Designing a minibinder against gluconokinase

This site on gluconokinase poses a mixed chemical problem. Acidic side chains lie beside exposed hydrophobic groups and loops with accessible backbone, so a binder must cover greasy surface while giving polar atoms suitable partners. The structures and outcomes here all come from computation, and no binding has been measured.

Target sequence: MQYPATHLVVMGVAGSGKSTIAAALSKHLGWASAEADEFHPQANIDKMSQGIPLQDEDRWPWLQEIQNWMTEQARAGHSTVLTCSALKQSYRRLLSEAEGRVLFIHLDGDAALLSQRMQGREGHFMPPTLLPSQLATLEPLTAEELEAGSLRLDITRSPEELIAAILVALKLPSGKTPCAN

Starting binder, with three helices: SRLARIQKRLVHGTFRGQREFRRRKGRMPSFEERRAFKEALFRKLRRHFSLEKAQEIREIAFGQ

In silico complex, binder last:
Amino acid sequence: MQYPATHLVVMGVAGSGKSTIAAALSKHLGWASAEADEFHPQANIDKMSQGIPLQDEDRWPWLQEIQNWMTEQARAGHSTVLTCSALKQSYRRLLSEAEGRVLFIHLDGDAALLSQRMQGREGHFMPPTLLPSQLATLEPLTAEELEAGSLRLDITRSPEELIAAILVALKLPSGKTPCAN
Amino acid sequence: SRLARIQKRLVHGTFRGQREFRRRKGRMPSFEERRAFKEALFRKLRRHFSLEKAQEIREIAFGQ
């Protein structure tokens, strides 16, 4: 089976712009798309609806469902763009076991920048207490992940600059208008 | 409590709405459609909770 199927996992902490970048990538490439929150089992939804944050044991079945979907897409000949915070290397390792080539795109920004951008976007909106927890949990992309083709990108760059850099670095089509669809 | 029941109902309702969308349309919602679900949830939460609490609830549910 010849399958150059590629999965782009746009990752980062809350406020990093994952959905904005993933939406633009998916639209540009014409690839299937998803957000990680679509894959939670009911037990996780029950916990989150009560305001209870998830633990690692809650995350493994959820990450497995994402991996299953990625593999289903690859077997159907489809590349994908999805969002997932993917903060720990162990989470990324599980996702990387999907069929296809799994690449992480880390939208990286420090706490001050993320807080400022969230406040400016929403007016008087203060960062939630979850942002410090997520930053403390974040394990940067490893040398091995970077060598495999995953990217770390600074979110001080505009969305258009980020998209262009991603397409160039991953050797994906960067044309302004579709040529052959 | 009453607030806990409201929170549970609103968050569950949003996840159920997304699942119903997928079933009816036969496709995943677009990123824009998913954003609309999350913004509608936030607006509903703000009727009952402070800005900070409403954001916390949304981020626990959808900030993955």

Each candidate is compared with the parent sequence, meaning the best design up to that point. Target residues are labelled as such, and all others belong to the binder.

1. H12K with Q64N is expected to enhance affinity. In helix 1, H12 hydrogen-bonds to target D46 and S49 and touches I45, whereas K12 lies against the first two and forms a salt bridge with the aspartate. At the C-terminus, Q64 only grazes the surface, but the shorter N64 hydrogen-bonds to target R59 and rests on W62. Either substitution could explain the gain, and both enter the parent sequence.

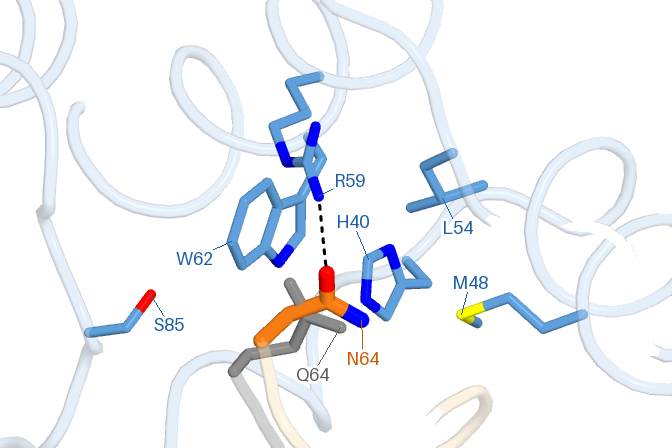
Q64N near target R59, W62 and S85, with the old side chain gray, the new one orange and target residues blue. Each close-up shows one of several predicted models, with close polar atoms joined by dashes; a bond that most other predictions lack is treated as absent in the text.

2. Combining K12Q, F42K and E52N is predicted to be strongly deleterious. Glutamine cannot keep the salt bridge to target D46, while neither F42 in helix 2 nor E52 in helix 3 had a stable target contact to lose. Replacing phenylalanine with a charged residue might disturb the binder's own fold, but no reliable complex emerges, so the cause stays uncertain.

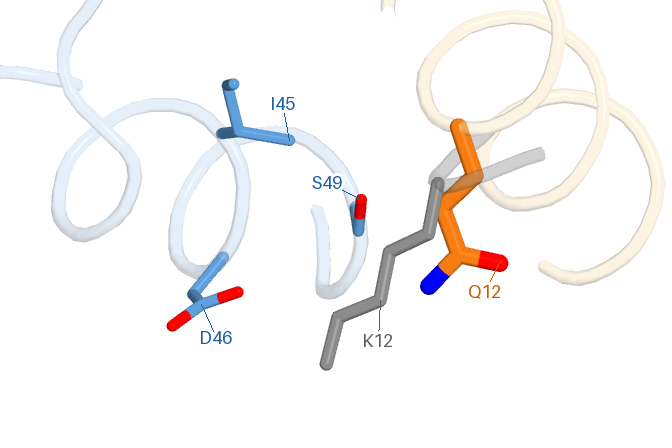
K12Q beside target I45, D46 and S49.

3. On its own, R58M is expected to enhance affinity greatly. R58 in helix 3 has no lasting partner, whereas M58 settles against target F125. E39 also reaches that ring, and Q55 gains a hydrogen bond to the backbone of target H124. A flexible, uncharged side chain probably suits this aromatic surface better than arginine and helps seat the surrounding loop. M58 is carried forward.

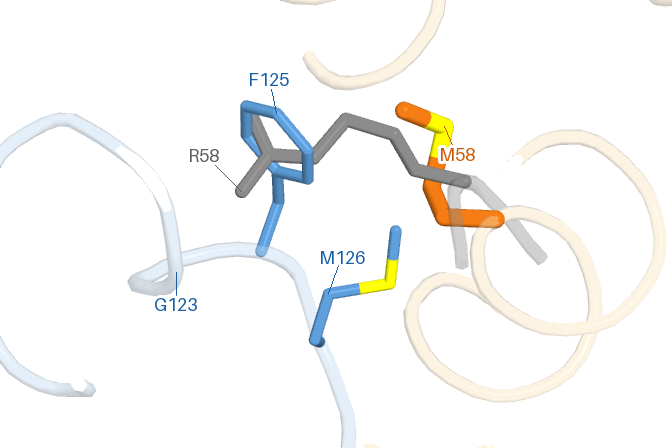
R58M with target G123, F125 and M126.

4. The pair K12Q and F31V is predicted to be neutral. Q12 trades the salt bridge for hydrogen bonds to target Q42, D46 and S49, so glutamine here is unlikely to be the sole cause of the loss in candidate 2. In helix 2, F31 covers a broad patch including target A22, A23 and T83, while V31 touches only S19 on the target. The contacts do not explain why this costs so little. The parent sequence stays.

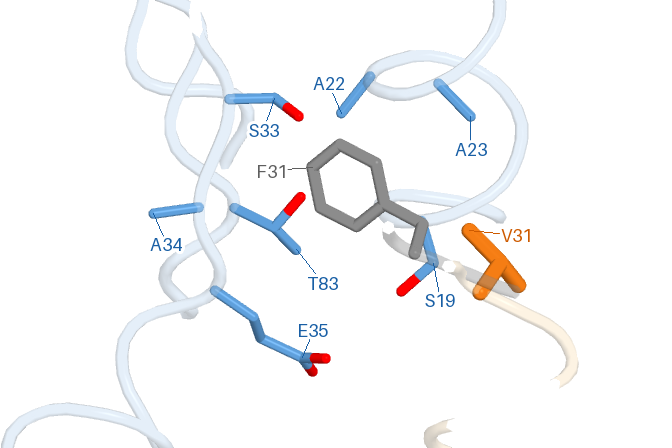
F31V at the patch around target S19, A22, A23 and T83.

5. With F42L and E59G, affinity is expected to remain about the same. F42 now lies against target F125, and leucine preserves that hydrophobic contact. Glycine gives up most of the packing that E59 in helix 3 makes with target P127 and L130, suggesting that it contributes little. Neither substitution is kept.

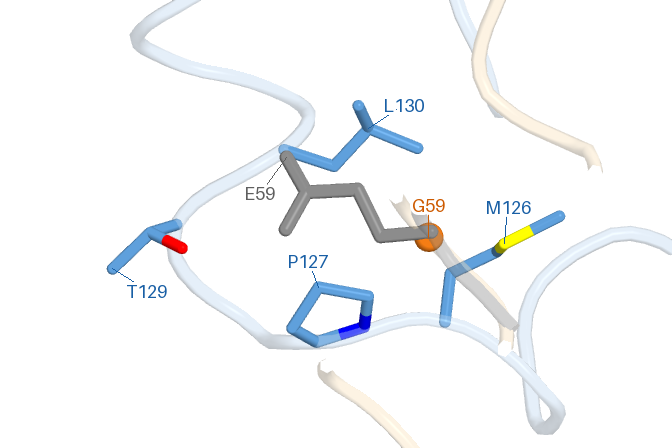
E59G near target M126, P127 and L130.

6. Together, F31Y, E32D and F42L are expected to reduce affinity. Y31 retains only target S19 and A23 from the phenylalanine's patch, position 32 stays clear of the target, and L42 still meets target F125. Farther off, Q55 loses its hydrogen bonds to the backbone of target H124 and M126. Since F42L was tolerated in candidate 5, suspicion falls on the added hydroxyl or on aspartate, which favors helices less than glutamate.

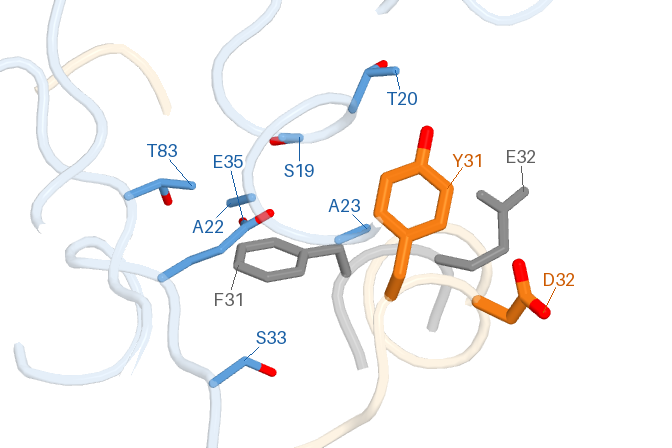
F31Y and E32D with target S19, A23, E35 and T83.

7. The combination of A4K, R34S and I57L is predicted to be beneficial. Where A4 in helix 1 made no contact, K4 reaches target Q50 and hydrogen-bonds to its backbone. In helix 2, R34 gives up salt bridges to target E35 and E38, but S34 still touches the former and hydrogen-bonds to the latter. L57 in helix 3 just brushes target G51, which I57 did not. The small serine may allow a closer fit, as M28 now touches target A34, though the credit cannot be divided here. All three join the parent sequence.

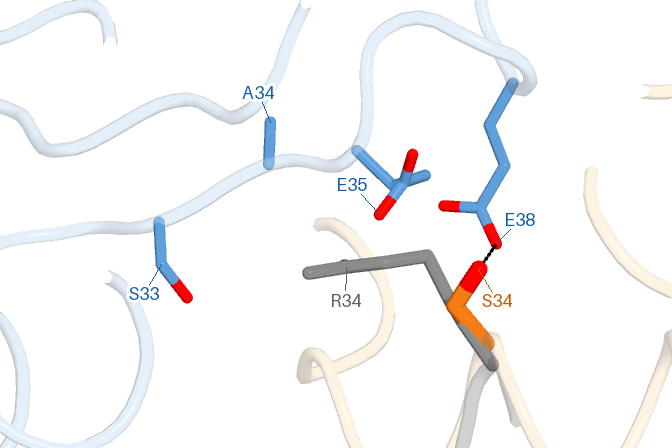
R34S beside target A34, E35 and E38.

8. F42Y is predicted to be neutral. Both rings lie against target H124 and F125, and the hydroxyl finds no new partner. Hydrophobic contact appears sufficient here, and phenylalanine is retained.

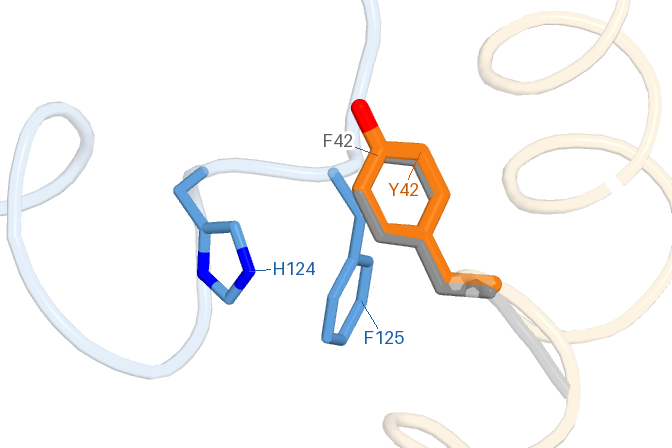
F42Y against target H124 and F125.

9. Reduced affinity is expected from K12S, M58V and I60L. S12 hydrogen-bonds to target S49 but no longer reaches D46. V58 keeps target F125 and adds M126, while L60 in helix 3 touches the same target residues as I60: M48, G51 and P53. R35 also loses a hydrogen bond to the backbone of target R121. The shorter reach of serine or the altered hydrophobic shapes could be responsible.

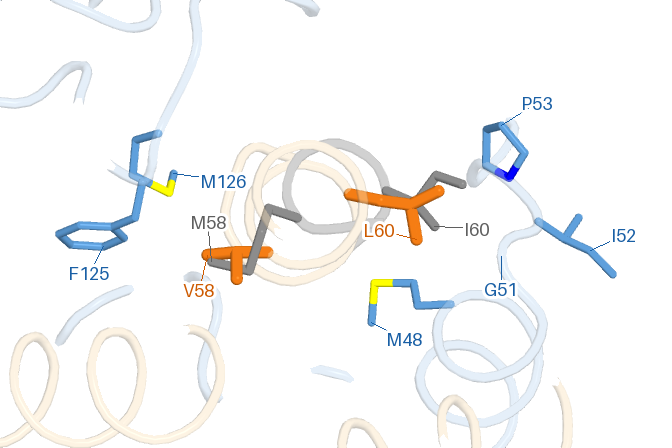
I60L and M58V with target M48, G51, P53, F125 and M126.

10. Q55L with I60M is predicted to be deleterious. The amide of Q55 in helix 3 hydrogen-bonds to the backbone of target H124 and M126, which leucine cannot do, and L55 keeps only its contact with target F125. M60 stays on target G51 and P53 but loses M48. Leaving the loop backbone without a partner is a plausible cost, although the two substitutions are not separated.

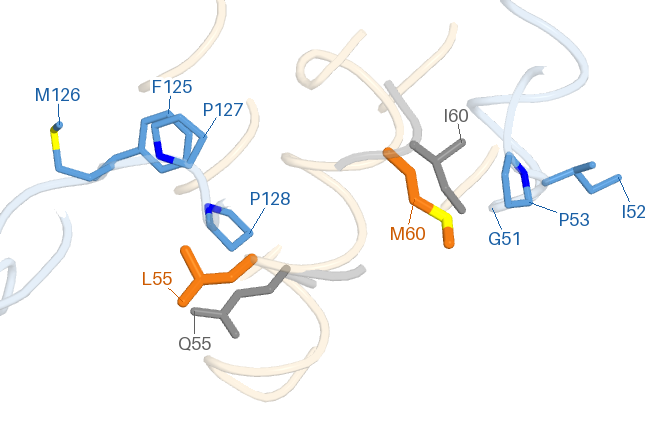
Q55L and I60M near target G51, P53, F125, M126 and P127.

11. Introducing F15W, A61Y and N64F is expected to reduce affinity sharply. In helix 1, W15 extends beyond the phenylalanine's partners, target I45 and M48, to D37, E38 and H40. Y61 in helix 3 presses on target M48, which alanine only skimmed. F64 spreads over target H40, L54, R59 and W62 but loses the hydrogen bonds to target R59 and S85. Three larger rings probably crowd this partly polar region, so additional contact need not mean a better fit.

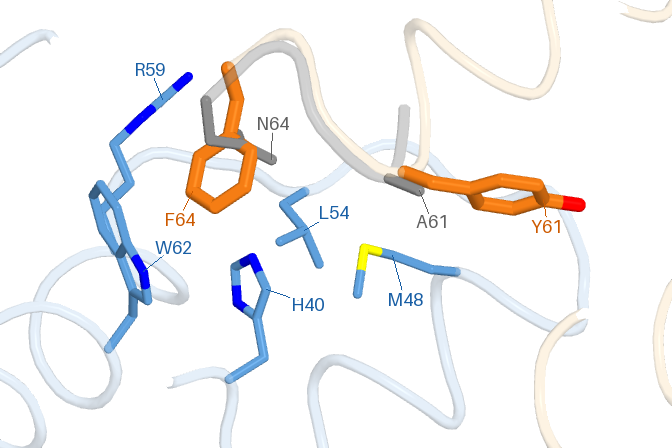
N64F and A61Y among target H40, M48, L54, R59 and W62.

12. A strongly deleterious effect is predicted for F31Y, K38Y and Q55R. Y31 keeps most of its patch this time and hydrogen-bonds to the backbone of target A34 and V81. Y38 in helix 2 still touches target F125 but forfeits the lysine's salt bridges to target E35 and D37. R55 binds the backbone of target R121 and H124, losing the glutamine's packing along target F125, M126 and P127. The lost charge pairs and loop contacts are likely contributors, though neither is tested alone.

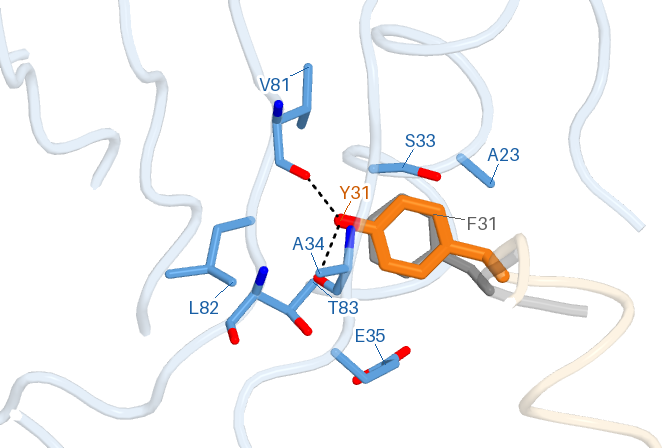
F31Y with target A23, A34, V81 and T83.

13. F31P alone is expected to leave affinity essentially unchanged. Proline touches only target S19 and A23 in place of the ring's broad patch, while R35 gains a salt bridge to target E122, perhaps compensating. Proline is often tolerated near the start of a helix, as here. As with valine, the ring appears dispensable, but the parent sequence is unchanged.

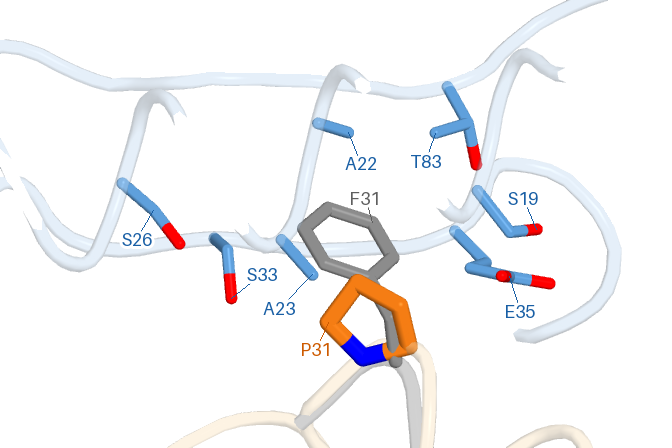
F31P near target S19, A22, A23 and T83.

14. The reversion K4A is predicted to be neutral. Alanine loses both the packing and the hydrogen bond to target Q50, so these seem to add little. The gain in candidate 7 therefore more likely comes from R34S, I57L or both. K4 remains in the parent sequence.

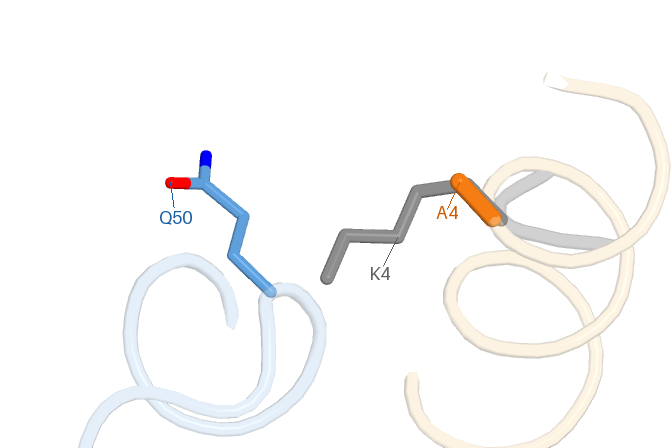
K4A beside target Q50.

15. M28S, L57H and N64L together are expected to reduce affinity. In the loop after helix 1, S28 hydrogen-bonds to target E38 but abandons the methionine's contacts with target F39 and W69. H57 loses the faint touch on target G51. L64 stays on target W62 without the hydrogen bonds to target R59 and S85. Each residue loses a contact suited to its original chemistry, and any of them could account for the decline.

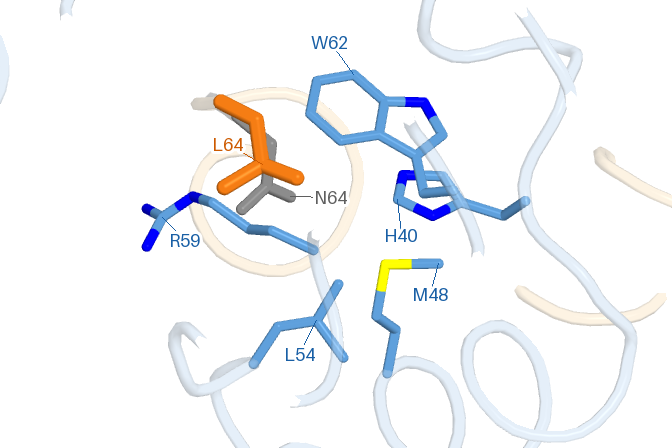
N64L with target L54, R59 and W62.

The best design overall is candidate 7, which carries A4K, H12K, R34S, I57L, R58M and Q64N. Its modelled interface is confident, and its predicted affinity is far higher than that of the starting binder.

Final sequence: SRLKRIQKRLVKGTFRGQREFRRRKGRMPSFEESRAFKEALFRKLRRHFSLEKAQELMEIAFGN

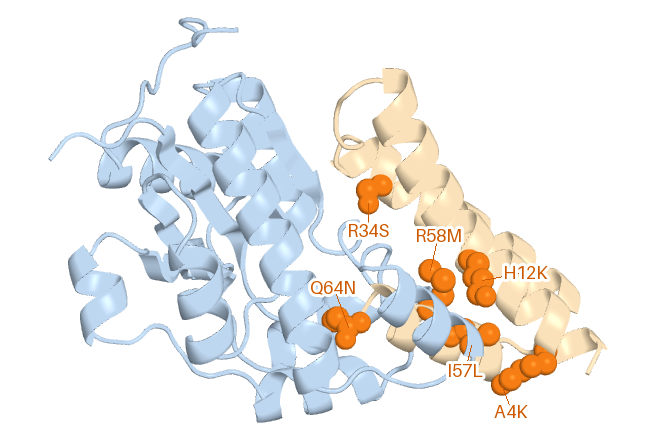
The final complex, with the target pale blue, the binder pale orange and side chains that differ from the start as orange spheres.

The predictions favor a binder that covers target F125 with hydrophobic side chains while pairing with the polar groups nearby. Methionine at 58 has the clearest support, and position 42 accepts phenylalanine, tyrosine or leucine. Evidence from combined substitutions favors Q55 for the loop backbone, K38 for target E35 and D37, and a small amide at 64 for target R59. Position 12 suits a long polar residue that reaches target D46, and serine serves at 34. F15, M28 and I60 supply hydrophobic contacts worth preserving, while positions 4, 31 and 59 appear more forgiving, although both candidates with Y31 fare worse. The predictions discourage adding large rings together at 15, 61 and 64, or replacing the polar partners at 38, 55 and 64 with greasy side chains.